# Fitting a minibinder to a Megasphaera exonuclease domain-containing protein

Our target was an exonuclease domain-containing protein from Megasphaera, possibly just one domain of it. The site was a surface of helices and loops, mixing hydrophobic side chains with acidic ones.

Target sequence: MKKVLSKKEKARRQTIRRSPKIKQAIRRLDPSRILTLDLETTGLTADAEIIQLSIMNGCGDVLMNRYFKPLYTERWDEAMEVNHITPEQVAQEDPFILWADTVSRLFMDADLIVGYSTFNDIAKLHASGVVLPDKDIYLDLAEAFSLIHYQETKTITYEKLMNCAAHYGYHGRNWHDSLTDTDATLFCFQHMLDDDQAIFKKRRYPQISG

The starting minibinder, 73 residues long: MKTVLEKLEEAKKNGDEKEFEKWSKKFLKFLKKLGKKFDYSDEEKATYEKFVEELGKYLKEIEKALKEEKEKQ

Computed backbone of the complex, before any changes:
């Protein structure tokens, strides 16, 4: 009796089939117009505030690595245990919303925006006043890596950035610092371009109607 | 040309509370207008409006501090 493919399985196989052409198109992009990013926040709630943002381009240039003072969050002990950013460390920094327009301008010049588990980061940036390009330019490497074993074993596993980076031989320190995480993301992206088992899918995000 | 953020930073550095107030008001108006264009859920809209309101308080505290420092001289 032949196995009937689910709707999800059919879509997955189509995504796998399309990935080589997506990678070919990405290889033609100007690396300076590819952005990688990571951010740290005070928590996971909708009203959590951005306390660090790092952006690098595909050439490895650091375009932003800034800390931010929350406007209303005074302490974030649970998040601090992970990201090691203290209220004292950011006490003299600007609030993120002062910098949102600068980030919007960087995004408007980008041909690809790359992150690791980046959906939440992009959504937080948008909720914090960043104007998102309404283009099919968002690439999530956690999604790409989740299929790394799929062709061999039909296994789908979402791995943390540290594990993905270790898979490609990245020797990172200071994990959960957004600059380190952004650098590791760029490293993984570059290696995944040459890895047929990493499956690229570009996405859109909601935009301002205007 | 200089961004609103650069204008705010210059006014703060120069101790110019009137210029700081001018650009603070312009920035808040821009953010309120921009937020009406965002495709926000109800929760996101409330969060963004909270950010803009709290930013207004933050900018006013800086303006007050600049004025008080000038008055001590």
């Amino acid at each position: 009796m032949k196995k009937v493919l689910s709707k999800k399985e059919k879509a997955r196989r189509q995504t796998i089939r399309r990935s080589p052409k997506i990678k070919q198109a990405i290889r033609r992009l100007d690396p300076s117009r590819i952005l990688t990013l990571d951010l740290e926040t005070t928590g996971l709630t909708a009203d959590a505030e951005i306390i660090q943002l790092s952006i690098m381009n595909g050439c490895g240039d650091v375009l932003m690595n800034r800390y931010f003072k929350p406007l209303y969050t005074e302490r974030w002990d649970e998040a601090m245990e992970v990201n090691h950013i203290t209220p004292e460390q950011v006490a003299q920094e600007d609030p993120f919303i002062l910098w949102a327009d600068t980030v919007s301008r960087l995004f408007m010049d980008a041909d690809l925006i790359v992150g690791y588990s980046t959906f939440n980061d992009i959504a937080k940036l948008h909720a914090s006043g960043v104007v998102l390009p309404d283009k099919d330019i968002y690439l999530d490497l956690a999604e790409a890596f989740s299929l790394i074993h799929y062709q061999e074993t039909k296994t789908i596993t979402y791995e943390k950035l540290m594990n993905c980076a270790a898979h490609y031989g990245y020797h990172g320190r200071n994990w959960h610092d957004s600059l380190t995480d952004t650098d590791a993301t760029l490293f993984c992206f570059q290696h995944m371009l040459d890895d047929d088992q990493a499956i690229f899918k570009k996405r859109r995000y909601p935009q301002i109607s205007g | 040309m200089k961004t609103v953020l650069e204008k705010l930073e210059e006014a703060k550095k120069n101790g110019d509370e009137k210029e700081f107030e001018k650009w603070s008001k312009k920035f808040l108006k821009f953010l309120k207008k921009l937020g009406k264009k965002f495709d926000y859920s109800d929760e996101e809209k409330a969060t963004y409006e909270k950010f803009v309101e709290e930013l207004g308080k933050y900018l006013k505290e800086i303006e007050k501090a600049l004025k008080e420092e000038k008055e001590k001289q």

Nothing here was measured at the bench: every structure and every effect on binding was a computed prediction.

At the outset, the binder's three helices gathered L5, F27, L31 and L55 around the target's I97, L98 and W99. Binder helix 3 also ran past the target's D47, L71 and Y72, while a binder loop laid F38 and Y40 against target H126 and its neighbors. Each variant was made from the best binder so far, which we will call the baseline.

## F30Y

We began in binder helix 2, where F30 only grazed target D101. F30Y likely favored complex formation, according to the prediction, and became the baseline.

The added hydroxyl formed a hydrogen bond to D101. That probably explained the gain, since tyrosine kept the ring while offering the carboxylate a donor. Nearby, binder L34 eased away from target V131.

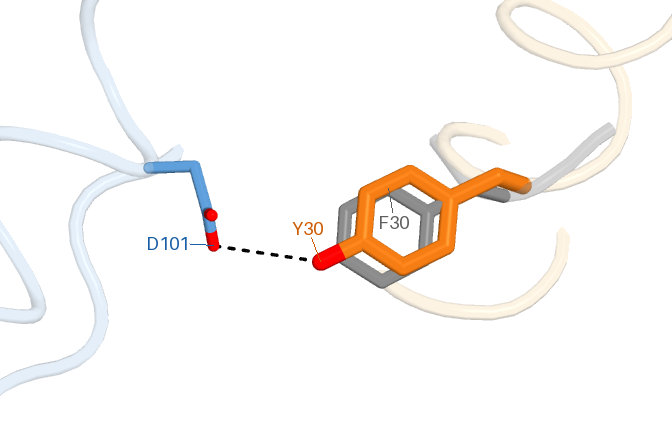
F30Y beside target D101, with the old side chain gray, the new one orange and the target residue blue. Only one of the repeated predictions is pictured each time, with dashes for its possible hydrogen bonds; some don't hold up in repeat predictions, and the text doesn't count them.

## K50H and L55I

In helix 3, binder K50 formed a salt bridge with target D47 and leaned on Y72, while binder L55 nestled against target L71, I97 and L98. With K50H and L55I in place, the binder plausibly bound far worse in the model, and neither was kept.

No reliable pose emerged. Histidine is shorter than lysine and mostly neutral, and isoleucine branches closer to the backbone than leucine, so either could have spoiled the fit.

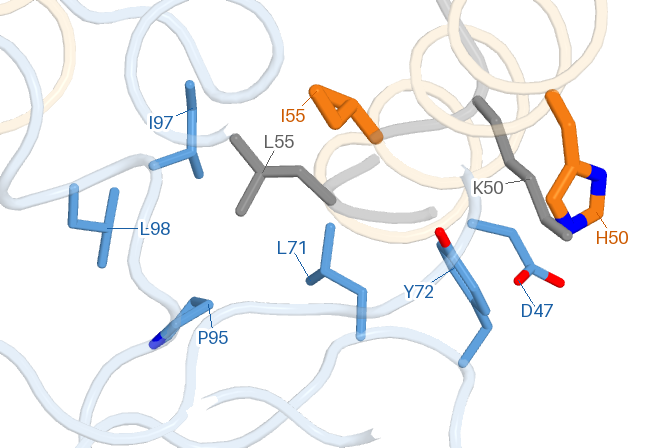
K50H and L55I with target D47, L71, Y72, I97 and L98.

## K2E and E44R

Binder K2, near the chain's start, had no lasting target contact; E44, in helix 3, hydrogen-bonded to target Y205. Predicted binding was greatly diminished by these two charge reversals, so the baseline stood.

The binder could not be placed with confidence. E44R seemed the likelier cause, being at the interface, but the pair could not establish that.

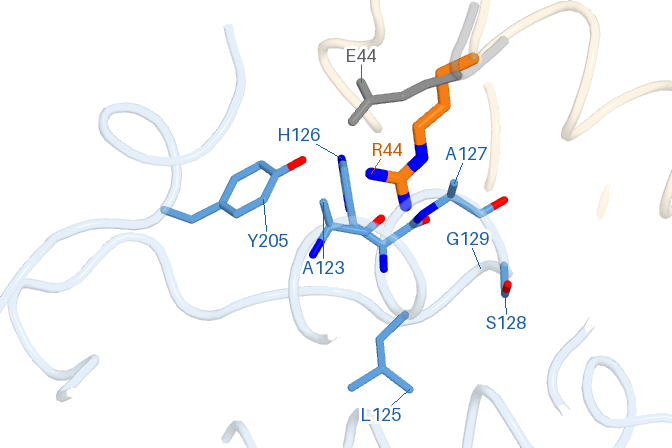
E44R overlaid on the earlier pose, near target H126, A127 and Y205.

## Y48F and K50S

In helix 3, Y48F removed the hydroxyl from a ring resting on target G129, and K50S shortened the lysine that reached target D47 and Y72. The result was a much looser predicted binder than the baseline and was set aside.

The binder shifted: F48 brushed target R203, S50 met target K8, and binder Y30 lost its hydrogen bond. Either original side chain may have helped hold the orientation.

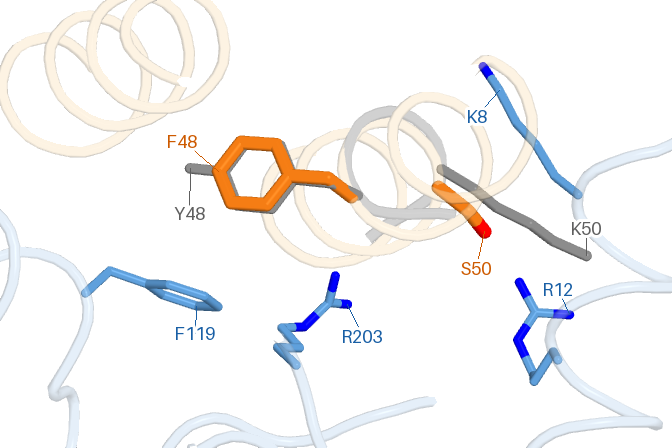
Y48F and K50S with target K8, R12, F119 and R203, the old binder overlaid on the new pose.

## E54R and Y58K

Farther along helix 3, E54 lay against target L71 and Y72, and binder Y58 against target L71 and P95. Together, E54R and Y58K were predicted to strongly disfavor complex formation, and were dropped.

In a different pose, binder R54 hydrogen-bonded to the backbone of target A127, while binder K58 paired with target D47 and touched Y72. These polar contacts apparently could not replace the original packing.

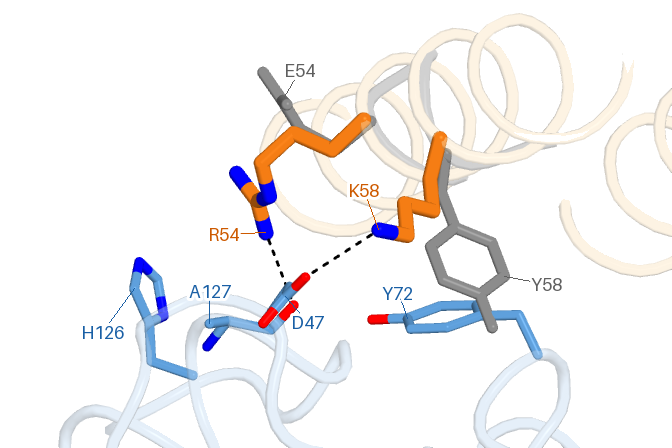
E54R and Y58K with target D47, Y72, H126 and A127, the old binder overlaid on the new pose.

## E44S and E54L

This variant replaced two binder glutamates: E44, the partner of target Y205, and E54, the neighbor of target L71 and Y72. With both mutations, the binder was expected to bind far worse, and the baseline stayed.

There was no trustworthy pose to inspect, so the contacts could not tell us which loss mattered.

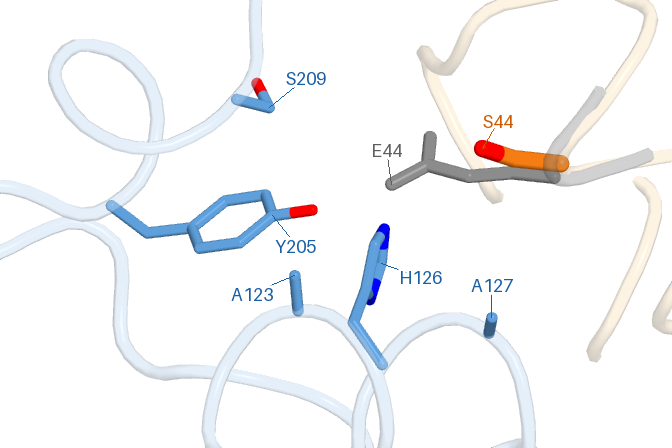
E44S overlaid on the earlier pose, near target H126, A127 and Y205.

## Y58L

Here leucine replaced the binder tyrosine that spanned target L71 and P95. Computed binding was sharply diminished, and Y58 was retained.

Leucine still reached P95 but no longer L71. Hydrophobic character alone seemed insufficient; the broad ring probably covered both residues in a way that neither leucine nor the earlier lysine could.

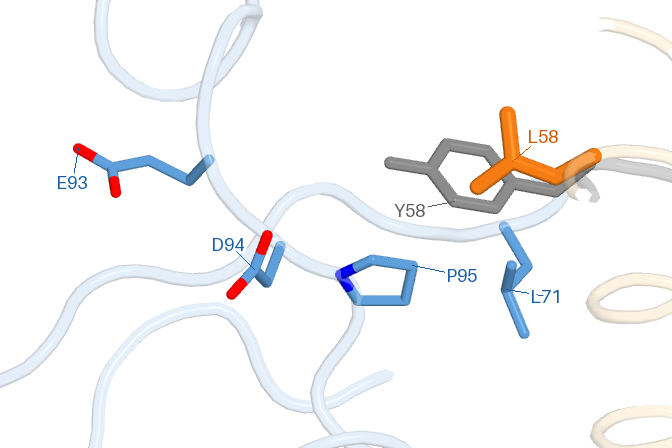
Y58L with target L71, E93, D94 and P95.

## Y30I and Y40F

Binder Y30 hydrogen-bonded to target D101. In the binder's loop, Y40 bonded to the backbone of target H126 and rested against H126 and A127. Y30I with Y40F gave a far looser modelled binder than the baseline, so both tyrosines stayed.

The pose became uncertain. Neither new side chain could form a hydrogen bond, a plausible explanation, although their separate costs remained unknown.

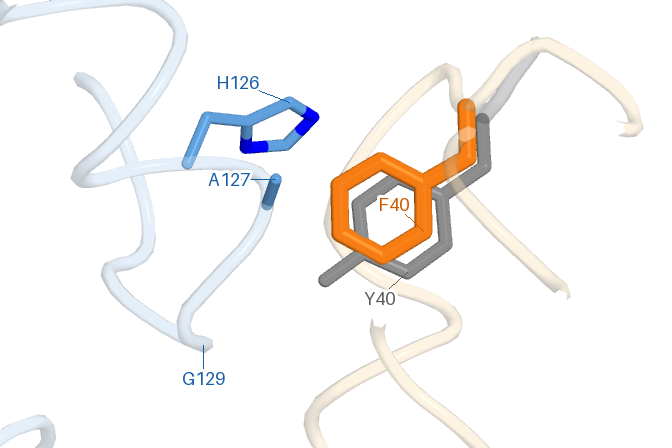
Y40F overlaid on the earlier pose, near target H126, A127 and G129.

## E44K

This single mutation reversed the charge of the binder glutamate bonded to target Y205. E44K likely disfavored complex formation, by a wide computed margin, and was not adopted.

The lysine found target D47 and Y72 as the binder shifted. Binder L34, F38 and Y48 gained contact with target I97, but binder L5 left target L98, and binder Y30 left target D101. The positive charge may have drawn the helix into a poorer arrangement, salt bridge notwithstanding.

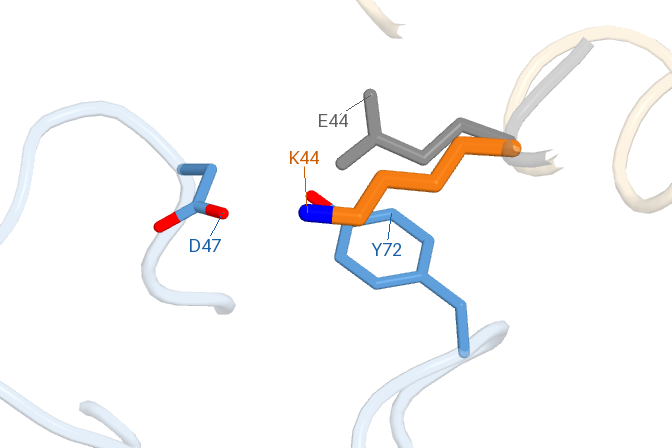
E44K with target D47 and Y72, the old binder overlaid on the new pose.

## L34K and T47I

Binder L34, in helix 2, only skimmed target G129 and V131; binder T47, in helix 3, only skimmed target A46, D47 and A127. With L34K and T47I in place, the binder plausibly bound better in the model, and both joined the baseline.

K34 formed a salt bridge with target D101 and a hydrogen bond to the G129 backbone, while I47 settled against target A46 and D47. Binder E44 also gained a bond to target H126, though binder E43 loosened from A46. Both mutations turned marginal contacts into fuller ones, so either could have contributed.

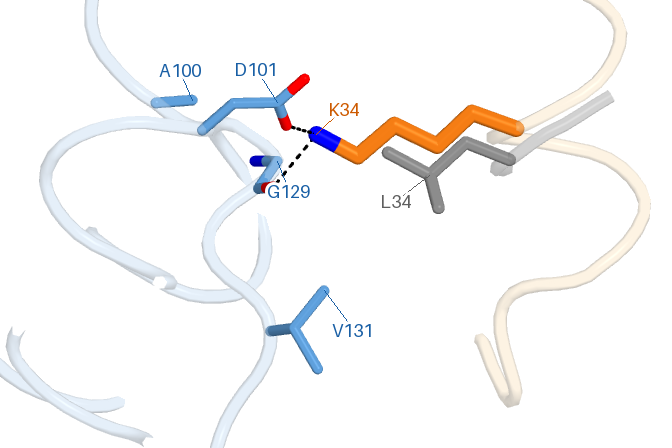
L34K with target A100, D101, G129 and V131.

## F38M and F51L

In the binder's loop, F38 covered target H126, G129, V130 and V131. In helix 3, F51 touched target E49, Y72, A127 and S128. Predicted binding was enhanced by F38M with F51L, and the pair was carried forward.

M38 retained target G129 and V131, and L51 retained target Y72 and S128. Meanwhile, binder K50 lost its salt bridge to target D47, and binder L55 lost touch with target L71. The contacts did not explain this gain; perhaps less bulky side chains let the surfaces settle more comfortably.

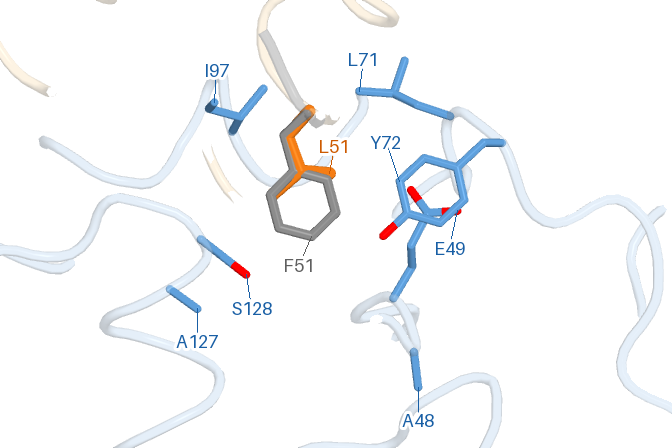
F51L with target E49, Y72, A127 and S128.

## L5Q and Y48D

Binder L5, in helix 1, sat on target L98 and W99, and binder Y48 now lay against target I97 and G129. L5Q with Y48D produced a much looser predicted binder than the baseline and was discarded.

No dependable pose was found. Polar or charged groups are costly to bury against hydrophobic residues, which could have counted against either mutation.

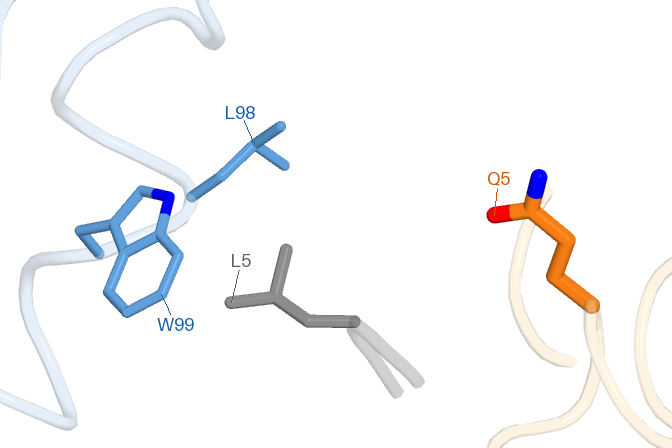
L5Q overlaid on the earlier pose, near target L98 and W99.

## E43K and E44D

In binder helix 3, E43 hardly reached target A46, while E44 hydrogen-bonded to target H126 and Y205. E43K with E44D likely left complex formation about unaffected in the prediction, and the baseline was unchanged.

K43 rested on target A46, and D44 on target A127, without the former hydrogen bonds. Keeping an acid at position 44 may have mattered more than those bonds, unless K43 compensated for their loss.

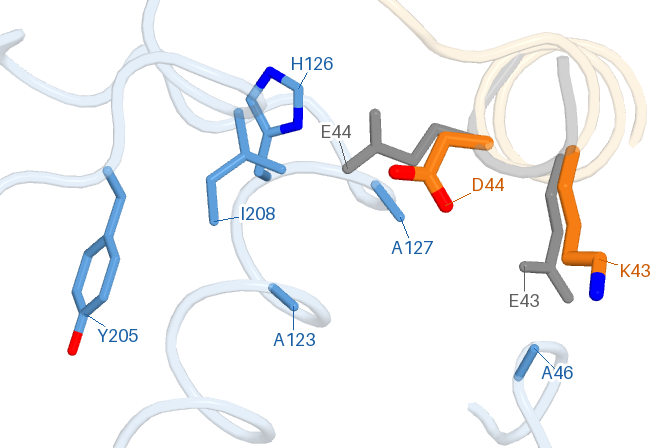
E43K and E44D with target A46, H126, A127 and Y205.

## E54I

Here binder E54, still against target L71 and Y72, was changed alone. With E54I in place, the binder was expected to bind far worse, so glutamate remained.

The model offered no convincing pose. Arginine and leucine had also appeared here in unfavorable pairs, suggesting that something about glutamate's charge or shape mattered, though its packing contacts did not reveal what.

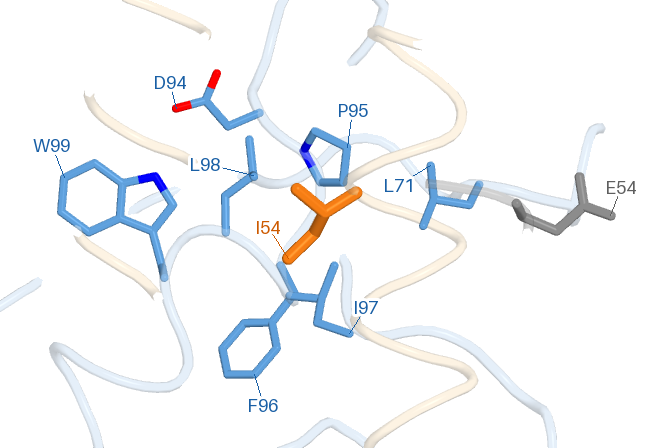
E54I overlaid on the earlier pose, near target L71, P95, I97 and L98.

## K45R

Binder K45, in helix 3, made no persistent contact with the target. Computed binding was essentially unaffected by K45R, and the baseline kept its lysine.

Arginine found no steady partner either, consistent with a charge-preserving swap away from the interface.

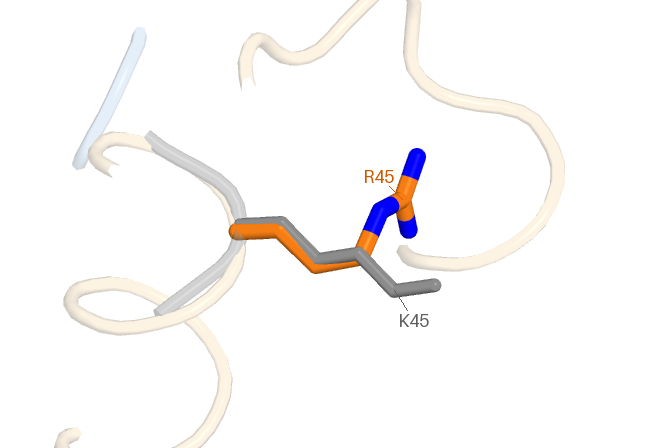
K45R, with no target residue close enough to be drawn.

## F30Y, L34K, F38M, T47I and F51L together

The best design carried these five mutations. It was predicted to bind far better than the starting design, with a confidently modelled interface.

Its sequence: MKTVLEKLEEAKKNGDEKEFEKWSKKFLKYLKKKGKKMDYSDEEKAIYEKLVEELGKYLKEIEKALKEEKEKQ

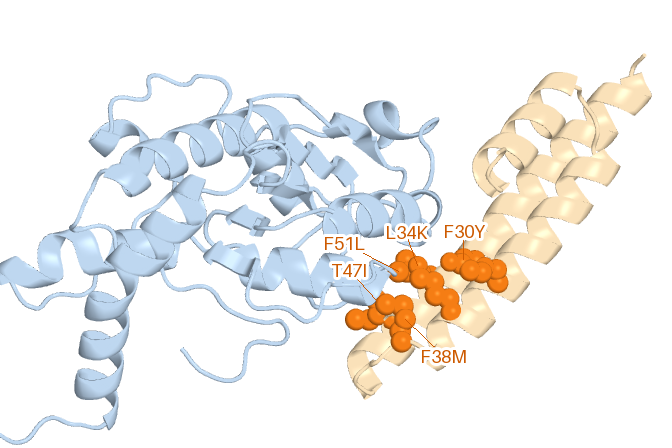
The whole final complex, with the target pale blue, the binder pale orange and the side chains differing from the start as orange spheres.

So what did this target want? The predictions favored a hydrophobic center, with binder L5, F27, L31, Y48 and L55 around target I97, L98 and W99. Beside it, they favored donors for target D101, supplied by binder Y30 and K34, and a tyrosine at binder position 40 reaching the target's H126 backbone.

Along binder helix 3, they favored an acid at 44, glutamate at 54, and tyrosine at 58 across target L71 and P95. Medium-sized nonpolar side chains suited binder positions 38, 47 and 51, although the evidence there, as at 34 and 40, came only from paired mutations.

The clearest things to avoid, by prediction, were E44K, E54I and Y58L, each costly alone. Paired mutations also cautioned against making the hydrophobic center polar, stripping tyrosine hydroxyls or shortening binder K50. And positive charge was no general answer to this site's acids: new salt bridges accompanied better predicted binding only when the binder kept its place.